Student: The target is an M48 family peptidase from a Microbacteriaceae bacterium: MLEHLEDREWSFGFDSGRRRAGLCSYNDKRITVSKYLALVHSIDDVMQTVKHEIAHALVGPKEGHGKKWLATAKRIGYRNETYTGNEIAKAYAPYRGLCPNGHEHFRYQRPKRLYSCHHCASGFRKEYLIDWMARAS

The starting binder is a nanobody, numbered sequentially along its chain: QVQLQESGGGLVQAGGSLRLSCAGSGRTSSIRMIAWFRQAPGKEREFVSSIFFEFGLRVYRDSVKGRFTIARDNAANAVYLQMNSLKPEDTAVYYCAADVKGRTSFYWGQGTQVTVSS

Predicted complex (target, then binder):
């Protein structure tokens, strides 16, 4: 039986992360989930992110997302790939941009300069400028 | 296939203690984890504590760690939440929930009221 935990009592909370769904802190023995994820998804969906982080706590910091991590995650009921920062940003970011070819972009901060779409071309190209707007609340 | 029944709620003075019980029936061998949630009037349901049966991992919300203890009694097919040093902000309906192999949604109990007076 694998016993990688130094302490079997951990804490849970929410964080303000907009670019990741959850976090496992081994030093603090703490699991967090983005509060933005919790506001737009069911308890059952949020638990998939929690199980993702629980698997990190169970296997330890050296395993990353390797085969041991995945096997442990499946044993505790992880079934879906967790929501990414892109999914949180699509739901929550206050600024949405469209390029001329229809690619969507999201930012949490007001755009301070011109940006061009990297899906259309590598590097900055004026033909592919992103047109930003604030989203209605 | 799984049925949960909470008990042990009630009225208690601040600083007091209560022990909640979550008793399972039906296909309880498929349960991977029992969690406690709570919901105060006008607020969203929030996580309190959980115990993952494999590996014995216990998880606590920050505001209750050190005050609440979750434990499993396999012989009684029950999970307990010992709540010490209770505060008025712990007042809520407490629900147990089971994560069951082969299901994507929790099975929920009906809840038990905990009221902490100052």
């Amino acid at each position: 039986m694998l016993e990688h935990l130094e302490d079997r009592e951990w804490s849970f909370g929410f964080d303000s992360g907009r670019r990741r769904a959850g976090l496992c802190s081994y030093n603090d023995k703490r699991i967090t989930v983005s509060k933005y994820l919790a506001l737009v998804h069911s308890i059952d969906d949020v638990m998939q992110t929690v199980k993702h982080e629980i698997a990190h706590a169970l296997v330890g910091p050296k395993e990353g997302h390797g085969k041991k991590w995945l096997a442990t995650a499946k044993r505790i009921g992880y079934r879906n790939e967790t929501y990414t920062g892109n999914e949180i940003a699509k739901a929550y970011a206050p600024y949405r941009g469209l390029c001329p070819n229809g690619h969507e972009h999201f930012r949490y901060q007001r755009p301070k300069r011109l940006y061009s779409c990297h899906h259309c071309a590598s590097g900055f190209r004026k033909e592919y400028l992103i047109d930003w707007m604030a989203r209605a609340s | 296939q799984v049925q949960l029944q909470e008990s042990g709620g009630g009225l208690v003075q601040a600083g007091g203690s209560l022990r909640l019980s979550c008793a399972g029936s039906g296909r309880t061998s498929s349960i991977r984890m029992i969690a406690w949630f709570r919901q105060a009037p006008g607020k969203e349901r929030e996580f309190v504590s959980s115990i993952f049966f494999e590996f014995g991992l216990r998880v606590y919300r920050d505001s209750v760690k050190g005050r609440f203890t979750i434990a499993r009694d396999n012989a009684a097919n029950a999970v307990y939440l010992q709540m010490n040093s209770l505060k008025p902000e712990d007042t809520a309906v407490y629900y147990c929930a089971a994560d069951v192999k082969g299901r994507t949604s929790f099975y929920w109990g009906q809840g038990t009221q905990v009221t902490v007076s100052s």

How does it sit?

Tutor: The structures and binding effects we discuss are all computed, and none is measured. The binder's CDR2 and the framework after it run along a target strand, with R58, Y60 and D62 making backbone hydrogen bonds to the target's R8, W10 and F12. CDR3 meets the target's helix around I43, M47 and K51.

Student: The first candidate is F55Y/L57F, in CDR2. F55 touches the target's L58 and R75 and hydrogen-bonds to R8 through the backbone. L57 lies against the target's R8, W10, I54 and L58.

Tutor: It is expected to be a stronger binder and becomes the template. Y55 adds a hydrogen bond to the target's R75 and reaches M1 and I76, while F57 extends to the target's L5 and A57. Fuller coverage of this largely hydrophobic surface probably helps, though either change could be responsible.

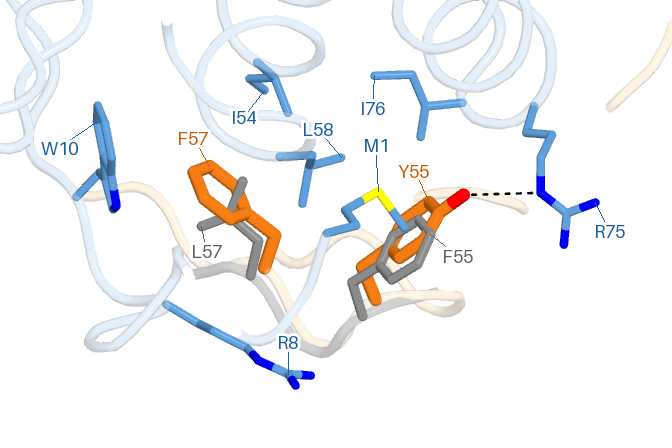
F55Y/L57F beside the target's W10, I54, L58 and R75, with old side chains gray, new ones orange and target residues blue. Only one of the repeated predictions is pictured each time, with dashes for its possible hydrogen bonds; only those that persist from model to model count as bonds in the text.

Student: What about F57Y/T104I? F57 occupies that hydrophobic patch, and T104, in CDR3, touches the target's R79.

Tutor: This comes out behind in the prediction. I104 still meets R79, but Y57 loses the target's L5 and I54. A hydroxyl may suit this greasy site poorly, although I104 could share the blame.

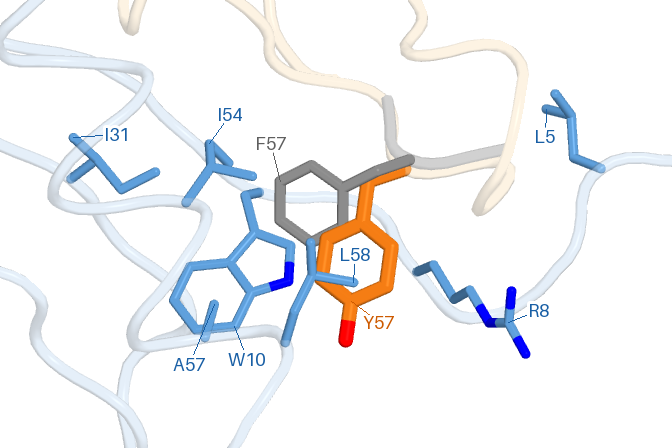
F57Y with the target's L5, W10, I54 and L58.

Student: Take E54R/V59A, in CDR2. E54 forms a salt bridge with the target's R75, and V59 rests on the target's F12.

Tutor: The prediction puts it far behind, without a reliable placement on the target. Arginine could repel R75, and alanine offers F12 less surface, but the effects cannot be separated.

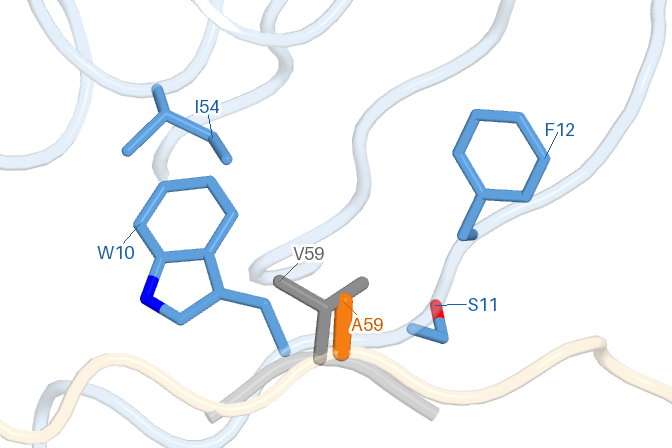
V59A near the target's W10, S11, F12 and I54.

Student: And D99T? D99, in CDR3, makes a salt bridge with the target's K51.

Tutor: A much weaker binder is expected, and how it would dock is uncertain. Threonine cannot balance the lysine's charge, which suggests that this salt bridge anchors the interface.

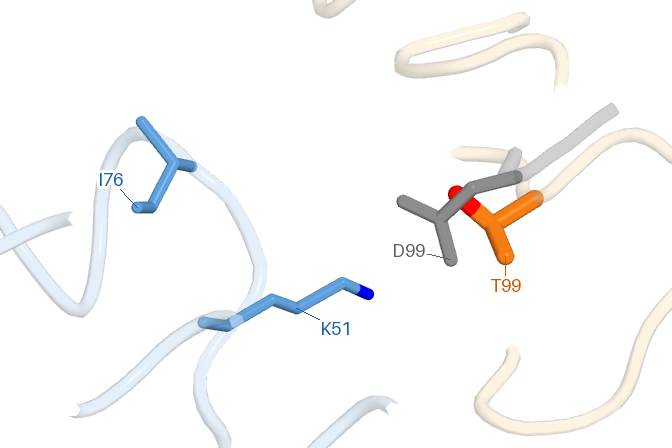
D99T near the target's K51 and I76.

Student: How does T104H/F106Y fare in CDR3? T104 touches the target's R79, while F106 contacts the target's I43 and M47 and has a backbone hydrogen bond to D44.

Tutor: It comes out level, so the template stays. H104 keeps R79, and Y106 lies against D44 and M47 but gives up I43 and the hydrogen bond. This region seems to tolerate some rearrangement.

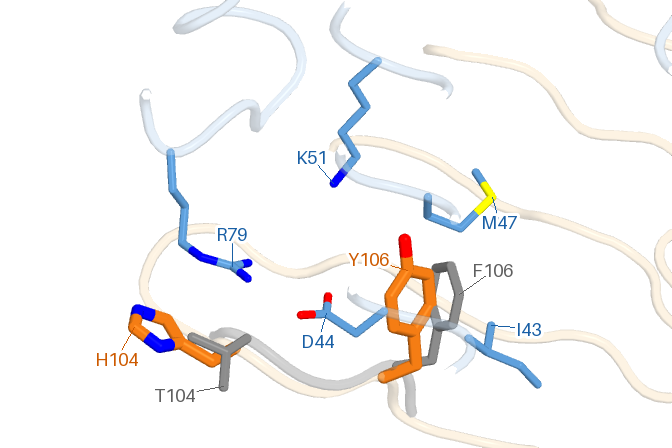
T104H/F106Y with the target's I43, D44, M47 and R79.

Student: Consider M33F/V59L. M33, in CDR1, only grazes the target's M47, and V59 sits on the target's F12.

Tutor: The pair comes out ahead in the prediction and is the new template. F33 presses against the target's M47 and K51, and L59 spans the target's W10, S11 and F12. Both plausibly fill spare room with nonpolar surface, though their shares of the gain are unknown.

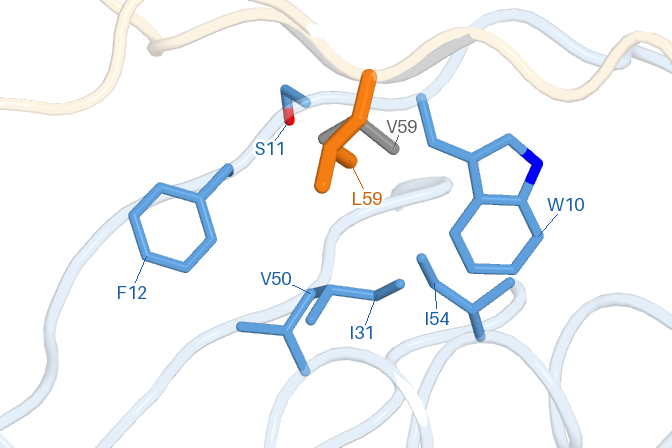
V59L among the target's W10, S11, F12 and I31.

Student: What does E54M do, given E54's salt bridge to the target's R75?

Tutor: Predicted binding is about the same, and the template keeps E54. Methionine rests against R75 without pairing charges, so that salt bridge appears dispensable.

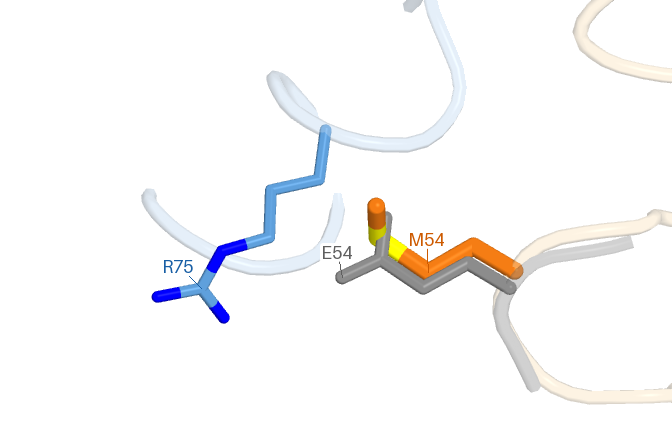
E54M beside the target's R75.

Student: Next is F57Y/F106V. F57 touches the target's L5, W10, I31, I54, A57 and L58, and F106 covers the target's I43 and M47.

Tutor: It falls far behind in the prediction, with no dependable bound arrangement. Both candidates with Y57 lose ground, hinting that the hydroxyl is unwelcome, but neither isolates it. Valine may also be too short at 106.

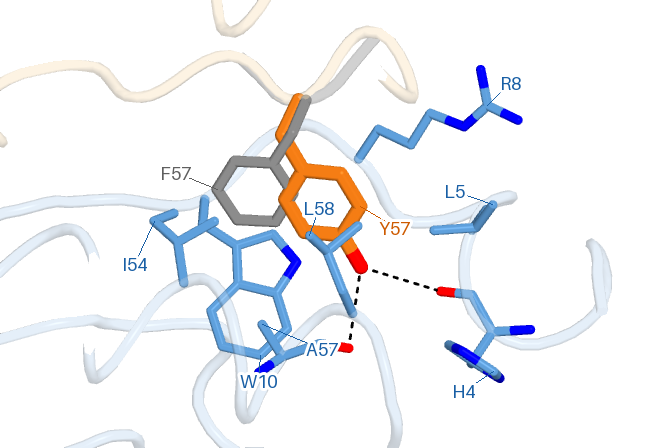
F57Y near the target's L5, W10, I54 and L58.

Student: And T104H alone, where threonine meets the target's R79?

Tutor: It is expected to bind much like the template, which stays. H104 keeps the contact and adds a backbone hydrogen bond to R79, apparently to little effect.

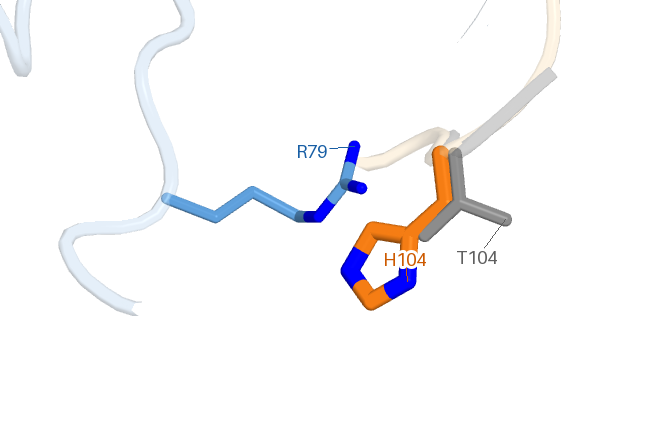
T104H next to the target's R79.

Student: How about F33Y/R58W? F33 contacts the target's M47 and K51. R58 has a salt bridge to the target's E9 and backbone bonds to R8 and W10.

Tutor: The prediction is a tie, so neither is kept. Y33 adds a hydrogen bond to K51, while W58 loses the salt bridge but preserves the backbone bonds. The backbone may be what matters at 58, or a gain and a loss may cancel.

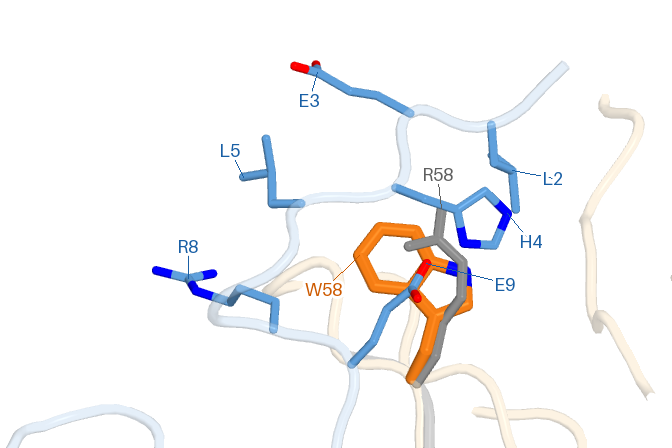
R58W with the target's R8 and E9.

Student: What of S105R/F106L, in CDR3? S105 just brushes the target's D44, and F106 lies on the target's I43 and M47.

Tutor: This also comes out even and leaves the template alone. R105 leans on D44 without forming a salt bridge. L106 keeps the backbone bond to D44 but loses I43 and M47, so the ring seems replaceable, at least alongside R105.

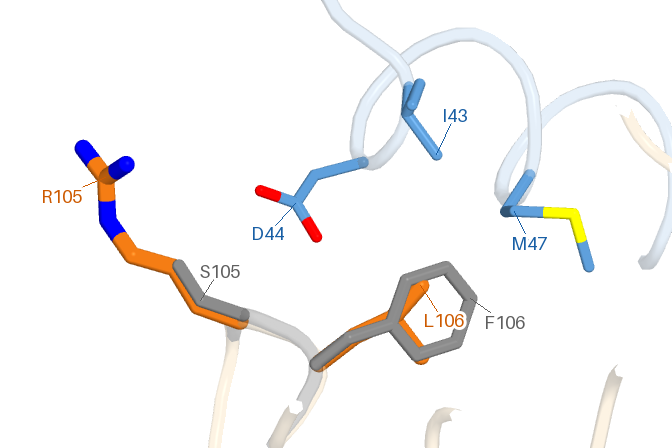
S105R/F106L with the target's I43, D44 and M47.

Student: Then F52D, in CDR2. F52 touches the target's I54 and I76.

Tutor: It is expected to be a much stronger binder and becomes the template. D52 touches only I76, so its own contacts don't explain the gain. Around it, the binder's F33 reaches the target's I54, and the binder's R32 moves away from the like-charged target K51 and hydrogen-bonds to the backbone of the target's K74. The binder's E54 loses its salt bridge. Perhaps removing the ring lets neighbours settle, while the acid suits these positively charged surroundings.

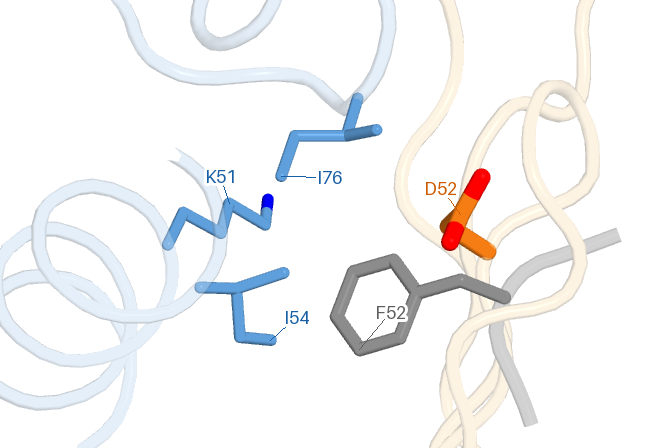
F52D near the target's K51, I54 and I76.

Student: What happens with L59A? L59 now contacts the target's W10, S11, F12 and I31.

Tutor: Predicted binding is far weaker. Alanine scarcely reaches W10, and the binder's D62 loses its hydrogen bond to the target's S11. With only this change made, it is good evidence that 59 needs bulk to fill the space beside the strand.

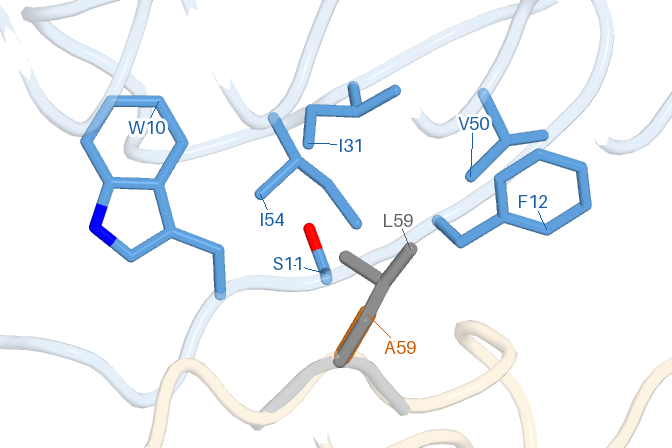
L59A among the target's W10, S11, F12 and I31.

Student: And R32A/Y55E? R32, in CDR1, bonds to the backbone of the target's K74. Y55 touches the target's M1, L58, T72, R75 and I76, and hydrogen-bonds to R75 and R8.

Tutor: That comes out behind in the prediction. A32 trades its hydrogen bond for contact with the target's I76. E55 gains a salt bridge to R8 but retains only L58 from the ring's packing. The new charge pair probably cannot repay the combined losses.

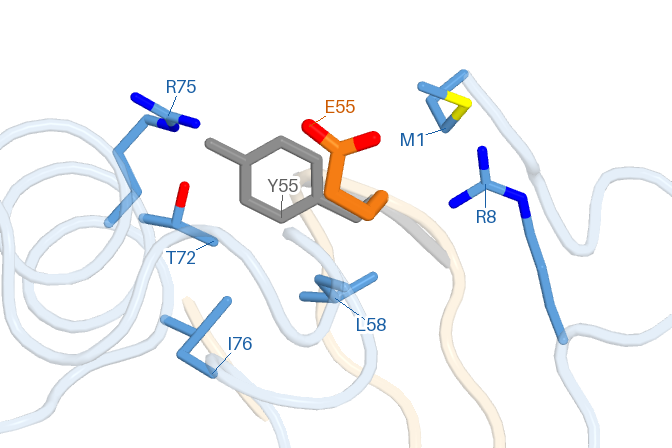
Y55E with the target's R8, L58, R75 and I76.

Student: What about L59S/R103E? L59 fills that space by the target's W10 and F12, and R103, in CDR3, has only glancing contact with the target's R79.

Tutor: A far weaker binder is expected. E103 stays marginal to R79, and S59 merely skims the target's W10, I31 and I54. Given the L59A result, losing leucine is the likely main cause.

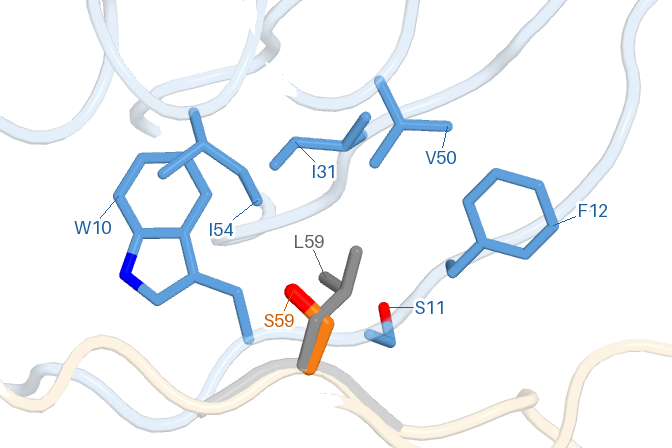
L59S among the target's W10, F12, I31 and I54.

Student: Which design is best overall?

Tutor: The template carrying M33F/F52D/F55Y/L57F/V59L comes out far ahead of the start, with a confidently predicted interface: QVQLQESGGGLVQAGGSLRLSCAGSGRTSSIRFIAWFRQAPGKEREFVSSIDFEYGFRLYRDSVKGRFTIARDNAANAVYLQMNSLKPEDTAVYYCAADVKGRTSFYWGQGTQVTVSS

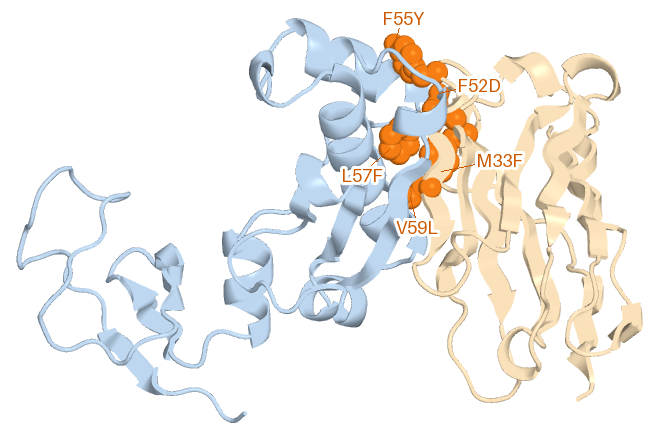
The whole final complex, with the target pale blue, the binder pale orange and side chains that differ from the start as orange spheres.

Student: So what does this target want from a binder?

Tutor: The predictions favor backbone pairing along the target's strand, with substantial hydrophobic side chains beside it: leucine at binder position 59 and phenylalanine at 57. They favor an acid at 99 facing the target's K51, and aspartate over phenylalanine at 52. Aromatic rings at 33, against the target's M47, and at 55, by the target's L58 and R75, also appear useful, though each was changed only alongside something else. Binder positions 54 and 104 accept some substitutions, while extra hydrogen bonds or salt bridges do not reliably pay. The clearest things to avoid are a small residue at 59 and losing the charge at 99, with tyrosine at 57 a more tentative warning.